The starting design is an 83-residue helical minibinder that lays its first two helices against TsaB, a tRNA threonylcarbamoyladenosine biosynthesis protein from Piscirickettsiaceae. Every structure here is modelled, and every verdict on binding comes from computation rather than experiment.

Target: MMNVLAVESSTKACSVSLRLGHECFTEFEMAPQQHANLMLTMVESVLANAGCDESSIDALAFSEGPGAFTGIRIAAGVVQGLALGWSKPVQAVSTLEAMAWQGFQQTGQSDWVALLDARMHEVYLQTCHIEAGILDSEQALLLSKQMAHEKITQAQVKNGIGDIQPVYPELAGGFGLWLDQYPSAEAIAMIAQQRPNNSYDLSQQLPMPVYLRNNVADKPKAV

Starting binder: MSKKEIRRKRSIKATRKYNKVISKAVKAYAKGRKDEEEVEDLIEEASEAYDKILEILLENPEDDEGFEELSDLLDEFLEELEE

Predicted complex (target, then binder):
Amino acid sequence: MMNVLAVESSTKACSVSLRLGHECFTEFEMAPQQHANLMLTMVESVLANAGCDESSIDALAFSEGPGAFTGIRIAAGVVQGLALGWSKPVQAVSTLEAMAWQGFQQTGQSDWVALLDARMHEVYLQTCHIEAGILDSEQALLLSKQMAHEKITQAQVKNGIGDIQPVYPELAGGFGLWLDQYPSAEAIAMIAQQRPNNSYDLSQQLPMPVYLRNNVADKPKAV
Amino acid sequence: MSKKEIRRKRSIKATRKYNKVISKAVKAYAKGRKDEEEVEDLIEEASEAYDKILEILLENPEDDEGFEELSDLLDEFLEELEE
Repeated sequence: MMNVLAVESSTKACSVSLRLGHECFTEFEMAPQQHANLMLTMVESVLANAGCDESSIDALAFSEGPGAFTGIRIAAGVVQGLALGWSKPVQAVSTLEAMAWQGFQQTGQSDWVALLDARMHEVYLQTCHIEAGILDSEQALLLSKQMAHEKITQAQVKNGIGDIQPVYPELAGGFGLWLDQYPSAEAIAMIAQQRPNNSYDLSQQLPMPVYLRNNVADKPKAV
Repeated sequence: MSKKEIRRKRSIKATRKYNKVISKAVKAYAKGRKDEEEVEDLIEEASEAYDKILEILLENPEDDEGFEELSDLLDEFLEELEE
């Protein structure tokens, strides 16, 4: 099982996780507007806590989005710079898949709808199935509240996870089980460990965020 | 210093500088000192400079002139965003 250093900053949460096989060292902060200042310090911290340096890392992973524009850009930039400087391959992981994986890990349930507040009465949505540790997902979508309600009803998936409950309680209320959670770098690292063939060299491609909404910094928010 | 060591050192330095530009741009918007368009333009320009630094370091990490020119451009963004 490969060793992965993952970064996650697509929401109000910012985290870094180092997985050395099954051992895990994670830094997680609710730190709006501080993502860039904290992320490299968190990287240093998880390596120090593990008593190792970058030579123990097989791959870097990052949340590609969807999510807050500046946070996604920070994660991609950090991974680009570290991967080049350390000569390590990289892997991109969906923010929404990370949350679905968290739901699976905590409950054992296979079917999840992950939802993030996309502002302006919209949500990011992805339907995920996890079976035998393999994550199989529909395409991530940007939907209006109304279209998200229709999508949830049609999918008939009982489990939901995300950050939208305070803003769209009716959408969270449509699930038999709702988990209020932000994505974590630990989930990113775990997914990356299960996908060794998704890692690539920077000479092959640059790590690129996924932007479902083309408005950068829609409003001055926690990001 | 080997090419690998130069690449490592310059890549980490550029990453820290780039992240600082992004952080200060977001703060400038949040404090009302720059509008949304000004911040978007600055972030895009800083990202282009950063991407070029990474290309230089990937291809020829010993290109002092190329590296310093783009690194100085990131410093100019930082000065523009002074607190």

Binder helix 1 runs across target L40, I74 and V78, with salt bridges to target E44 and E54. Helix 2 lies alongside, contacting target R73, Q80 and L84. Each trial modifies the parent, the best design so far.

## Trial 1: I22L, E36L and S47A

Binder I22 packs against target I74, E36 sits near the like-charged target D218, and S47 hydrogen-bonds to target R73. Substituting all three brings a large predicted loss. The binder adopts a different pose, with L22 on target A36, I74 and G77, L36 on target L40 and E44, and A47 without a steady partner. Losing the hydrogen bond may contribute, but the three effects cannot be separated.

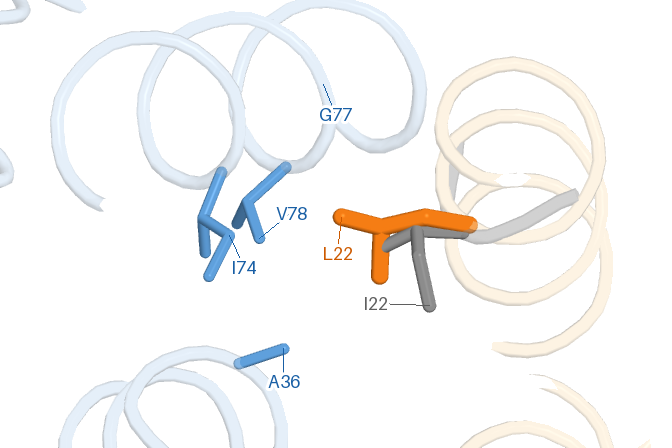
I22L, with the old binder laid onto the new pose, showing the old side chain in gray, the new in orange, and target A36, I74, G77 and V78 in blue. Dashes in these pictures mark polar contacts in a single prediction; the description keeps to bonds found in a majority of the models.

## Trial 2: Y18M

Binder Y18 hydrogen-bonds to target R73. With methionine there, the modelled interface deteriorates sharply, and the binder cannot be placed reliably. Methionine lacks the hydroxyl and ring, which this parent may need to hold its position.

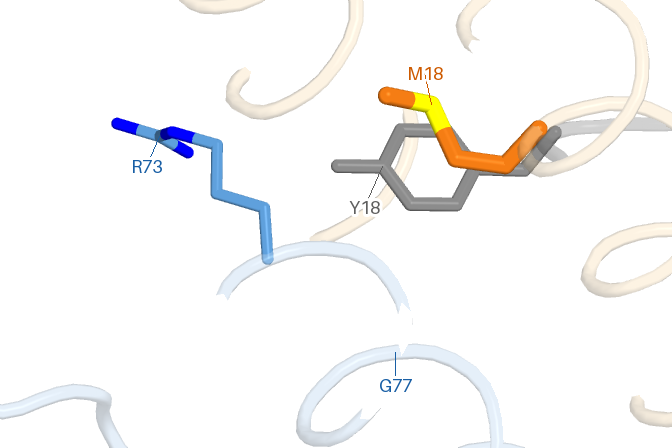
Y18M with target R73 and G77.

## Trial 3: R16L

Binder R16 rests on target L40 and forms a salt bridge with target E44. Leucine is predicted to be very damaging, leaving no well-defined binding mode. Arginine offers both an aliphatic stem and a charged tip, and hydrophobic bulk alone seems a poor replacement.

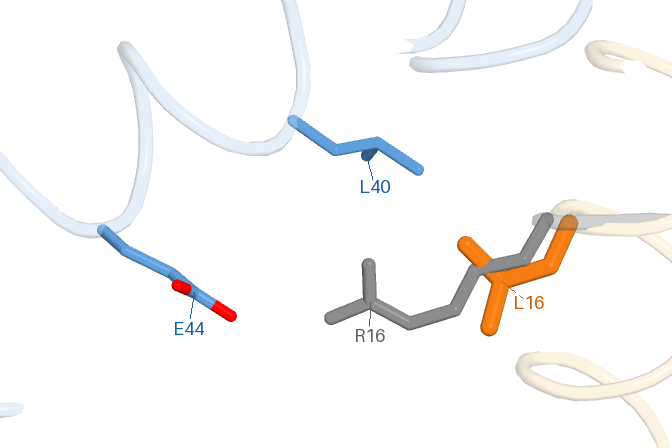
R16L with target L40 and E44.

## Trial 4: Y29F, E36D and Y50Q

Binder Y29 touches target P220, E36 lies near target D218, and Y50 sits on target G77, hydrogen-bonding to the backbone there and at G81. Predicted affinity decreases steeply with these substitutions. No dependable pose emerges to show which is responsible, and the starting design remains the parent.

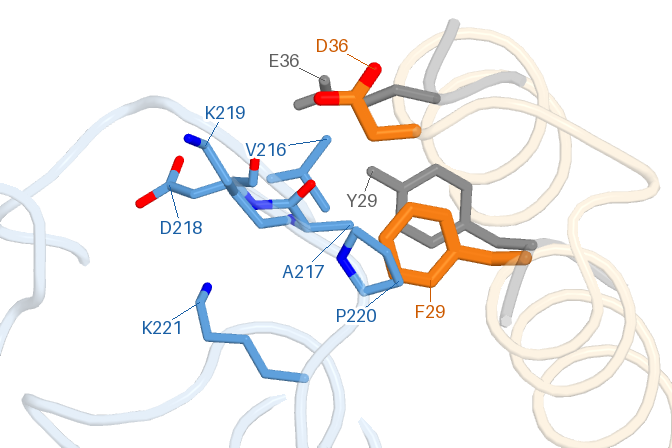
E36D and Y29F, laid onto the parent's pose, with target residues V216 to K221.

## Trial 5: E40F

Binder E40 lies against target V216. With phenylalanine in its place, the modelled interface improves, and E40F is carried forward. The ring packs on target F69 and K219, whose aromatic face and long aliphatic stem probably suit it better than a carboxylate. Elsewhere, binder D51 gains contacts with target L206 and M208, while binder R7 and L54 leave target L84.

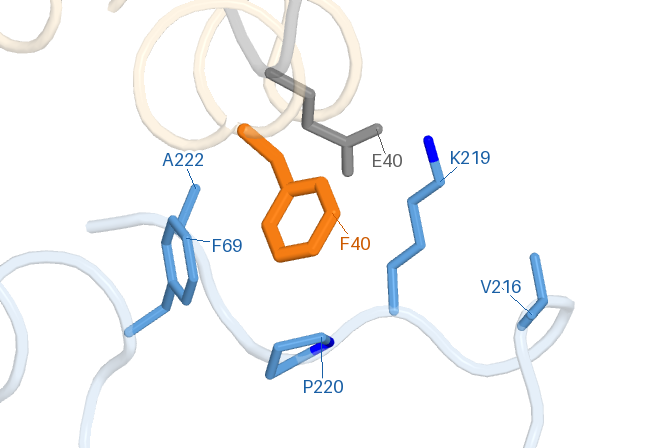
E40F with target F69, V216, K219, P220 and A222.

## Trial 6: I12K

In the new parent, binder I12 packs against target L82. Lysine produces a large predicted loss, and the binder's placement becomes uncertain. The likely cost is putting a charge where two hydrophobic side chains met.

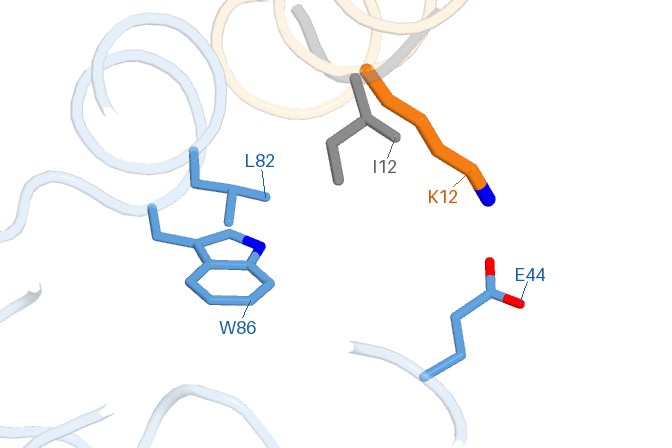
I12K, laid onto the parent's pose, with target E44, L82 and W86.

## Trial 7: S11L

Binder S11 hydrogen-bonds to the backbone of target G81 and touches target L84. The change to leucine is predicted to be severely damaging, with no convincing docked arrangement. Glycine lets a neighbouring helix approach closely, so leucine probably crowds the site as well as removing the hydrogen bond.

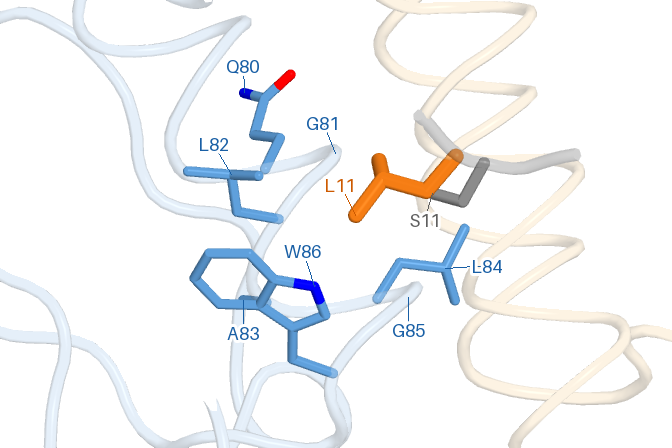
S11L, laid onto the parent's pose, with target residues Q80 to W86.

## Trial 8: R16A

This substitution shortens binder R16, which still contacts target L40 and E44. Predicted affinity decreases greatly. The pose shifts, A16 only grazes L40, and a salt bridge between binder E36 and target R119 disappears. Neither leucine nor alanine can pair with E44, which suggests that arginine's charge and reach are what matter.

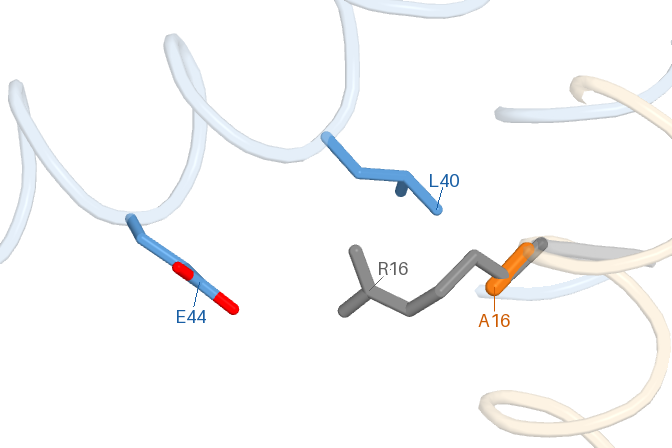
R16A with target L40 and E44.

## Trial 9: E37D

Binder E37 has no consistent partner on the target. Shortening it to aspartate gives a predicted gain, and this variant becomes the parent. D37 packs against target K219 and forms a salt bridge with it, plausibly because the shorter side chain holds its charge in a better position. Other contacts also rearrange, so the bridge may be only part of the explanation.

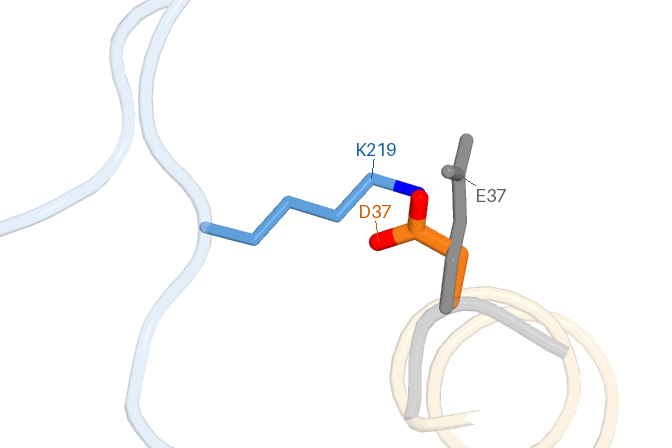
E37D with target K219.

## Trial 10: N19L, I43V and Y50H

Binder N19 touches target A36, I43 packs on target F69 and T70, and Y50 hydrogen-bonds to the backbone of target G77 and G81. With all three replaced, the modelled interface improves greatly, and the set is carried forward.

L19 reaches target L40, I74 and V78, while V43 keeps isoleucine's partners and H50 only brushes target R73 and Q80. Filling a hydrophobic patch with leucine is an appealing explanation, but no variant isolates it. The gain comes despite losing the Y50 hydrogen bonds and the salt bridge from binder D37.

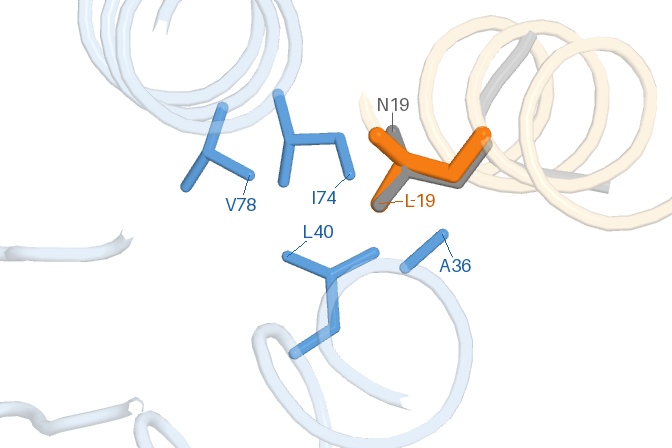
N19L with target A36, L40, I74 and V78.

## Trial 11: L58Q

Binder L58 contacts target L84 and L202. Glutamine is predicted to be tolerated, without an advantage, so the parent stays. Q58 keeps the L84 contact and loses L202, suggesting that this position need not be hydrophobic.

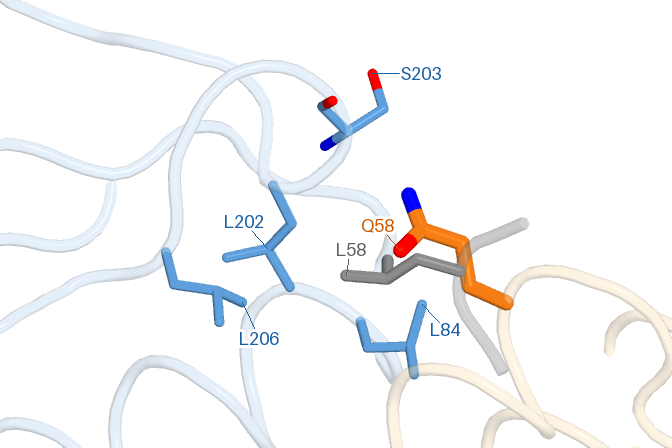
L58Q with target L84, L202, S203 and L206.

## Trial 12: L19F, F40M and S47T

Binder L19 sits among target L40, I74 and V78, F40 packs on target F69, K219 and P220, and S47 hydrogen-bonds to target R73. The combination causes a large predicted loss and yields no trustworthy pose. Crowding at position 19, removal of the ring at 40 and added branching at 47 are all possible causes.

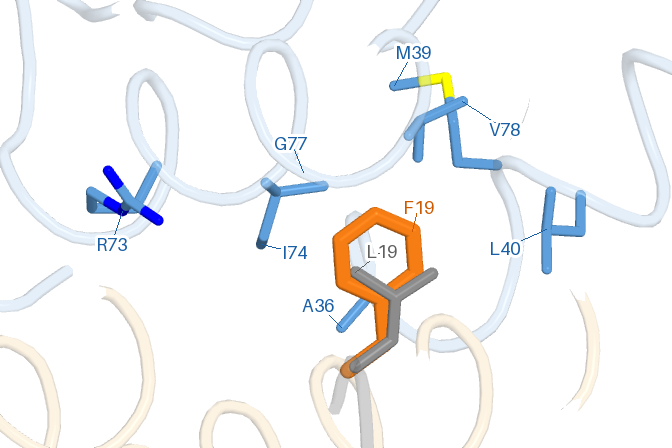
L19F, laid onto the parent's pose, with target residues including L40, I74 and V78.

## Trial 13: Y18M

In the current parent, binder Y18 hydrogen-bonds to target R73 and also packs on target G77. This time methionine leaves predicted affinity essentially unchanged, and it is not adopted. M18 keeps the G77 contact, and binder D37 regains its salt bridge to target K219. The contrast with trial 2 suggests that the intervening substitutions have made the pose less dependent on tyrosine.

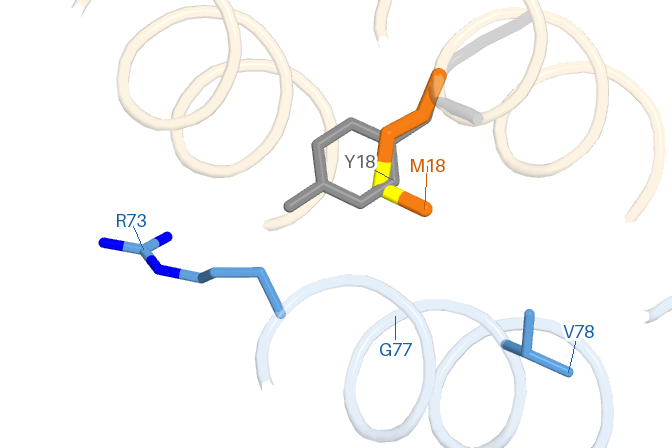
Y18M with target R73, G77 and V78.

## Trial 14: R8K

Binder R8 forms a salt bridge with target E54 and lies against target G85 and W86. Lysine makes little difference to the modelled interface, and the parent is retained. K8 reproduces all these contacts, so a long, positively charged side chain appears sufficient.

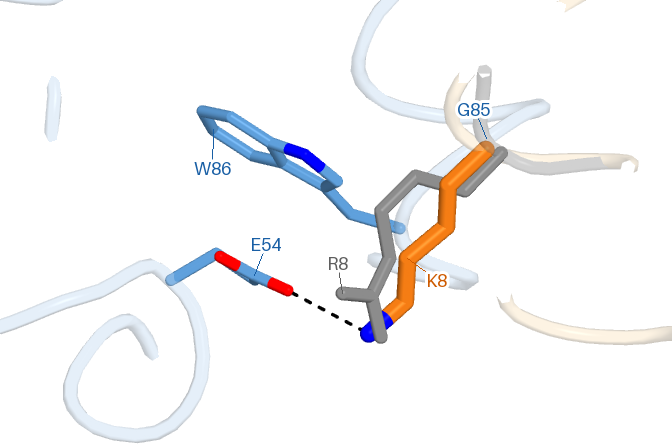
R8K with target E54, G85 and W86.

## Trial 15: L58A

Alanine trims binder L58, which packs on target L84 and L202. The substitution is predicted to be tolerated, but offers no gain and is not kept. A58 makes only a glancing contact with L84. Together with the glutamine result, this suggests that leucine contributes little here.

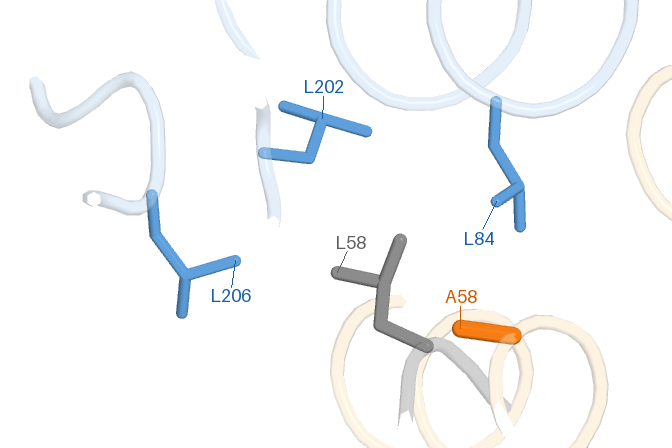
L58A with target L84, L202 and L206.

## What the target wants

The best design comes from trial 10 and carries N19L, E37D, E40F, I43V and Y50H. Its interface is confidently modelled, and its predicted affinity is far above that of the start.

Final binder: MSKKEIRRKRSIKATRKYLKVISKAVKAYAKGRKDEDEVFDLVEEASEAHDKILEILLENPEDDEGFEELSDLLDEFLEELEE

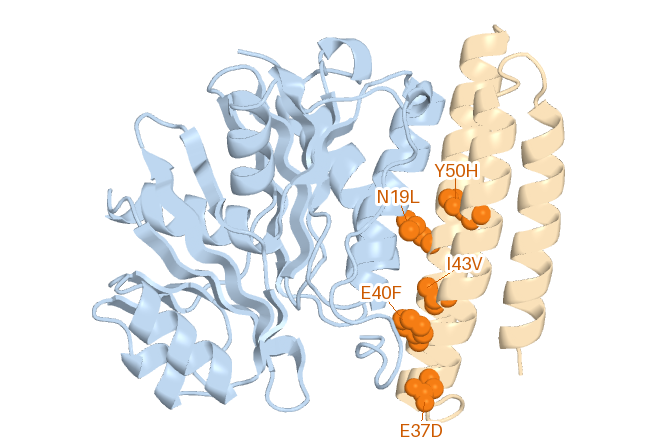
The final complex, with the target pale blue, the binder pale orange and side chains that differ from the start as orange spheres.

On binder helix 1, the predictions favor a small hydrogen-bonding residue at 11 against target G81, a hydrophobic one at 12, and arginine at 16 spanning target L40 and E44. Leucine at 19 fits the patch formed by target L40, I74 and V78, though its benefit is seen only in combination. On helix 2, they favor an aromatic ring at 40 against target F69 and K219, with aspartate at 37 nearby. Binder S47 and D51 engage target R73, but neither is tested alone.

There is latitude at binder position 58, for lysine at 8, and for methionine at 18 once the other substitutions are in place. The changes to avoid, by these predictions, are bulk at 11, a charge such as lysine's at 12, and loss of the long cationic side chain at 16.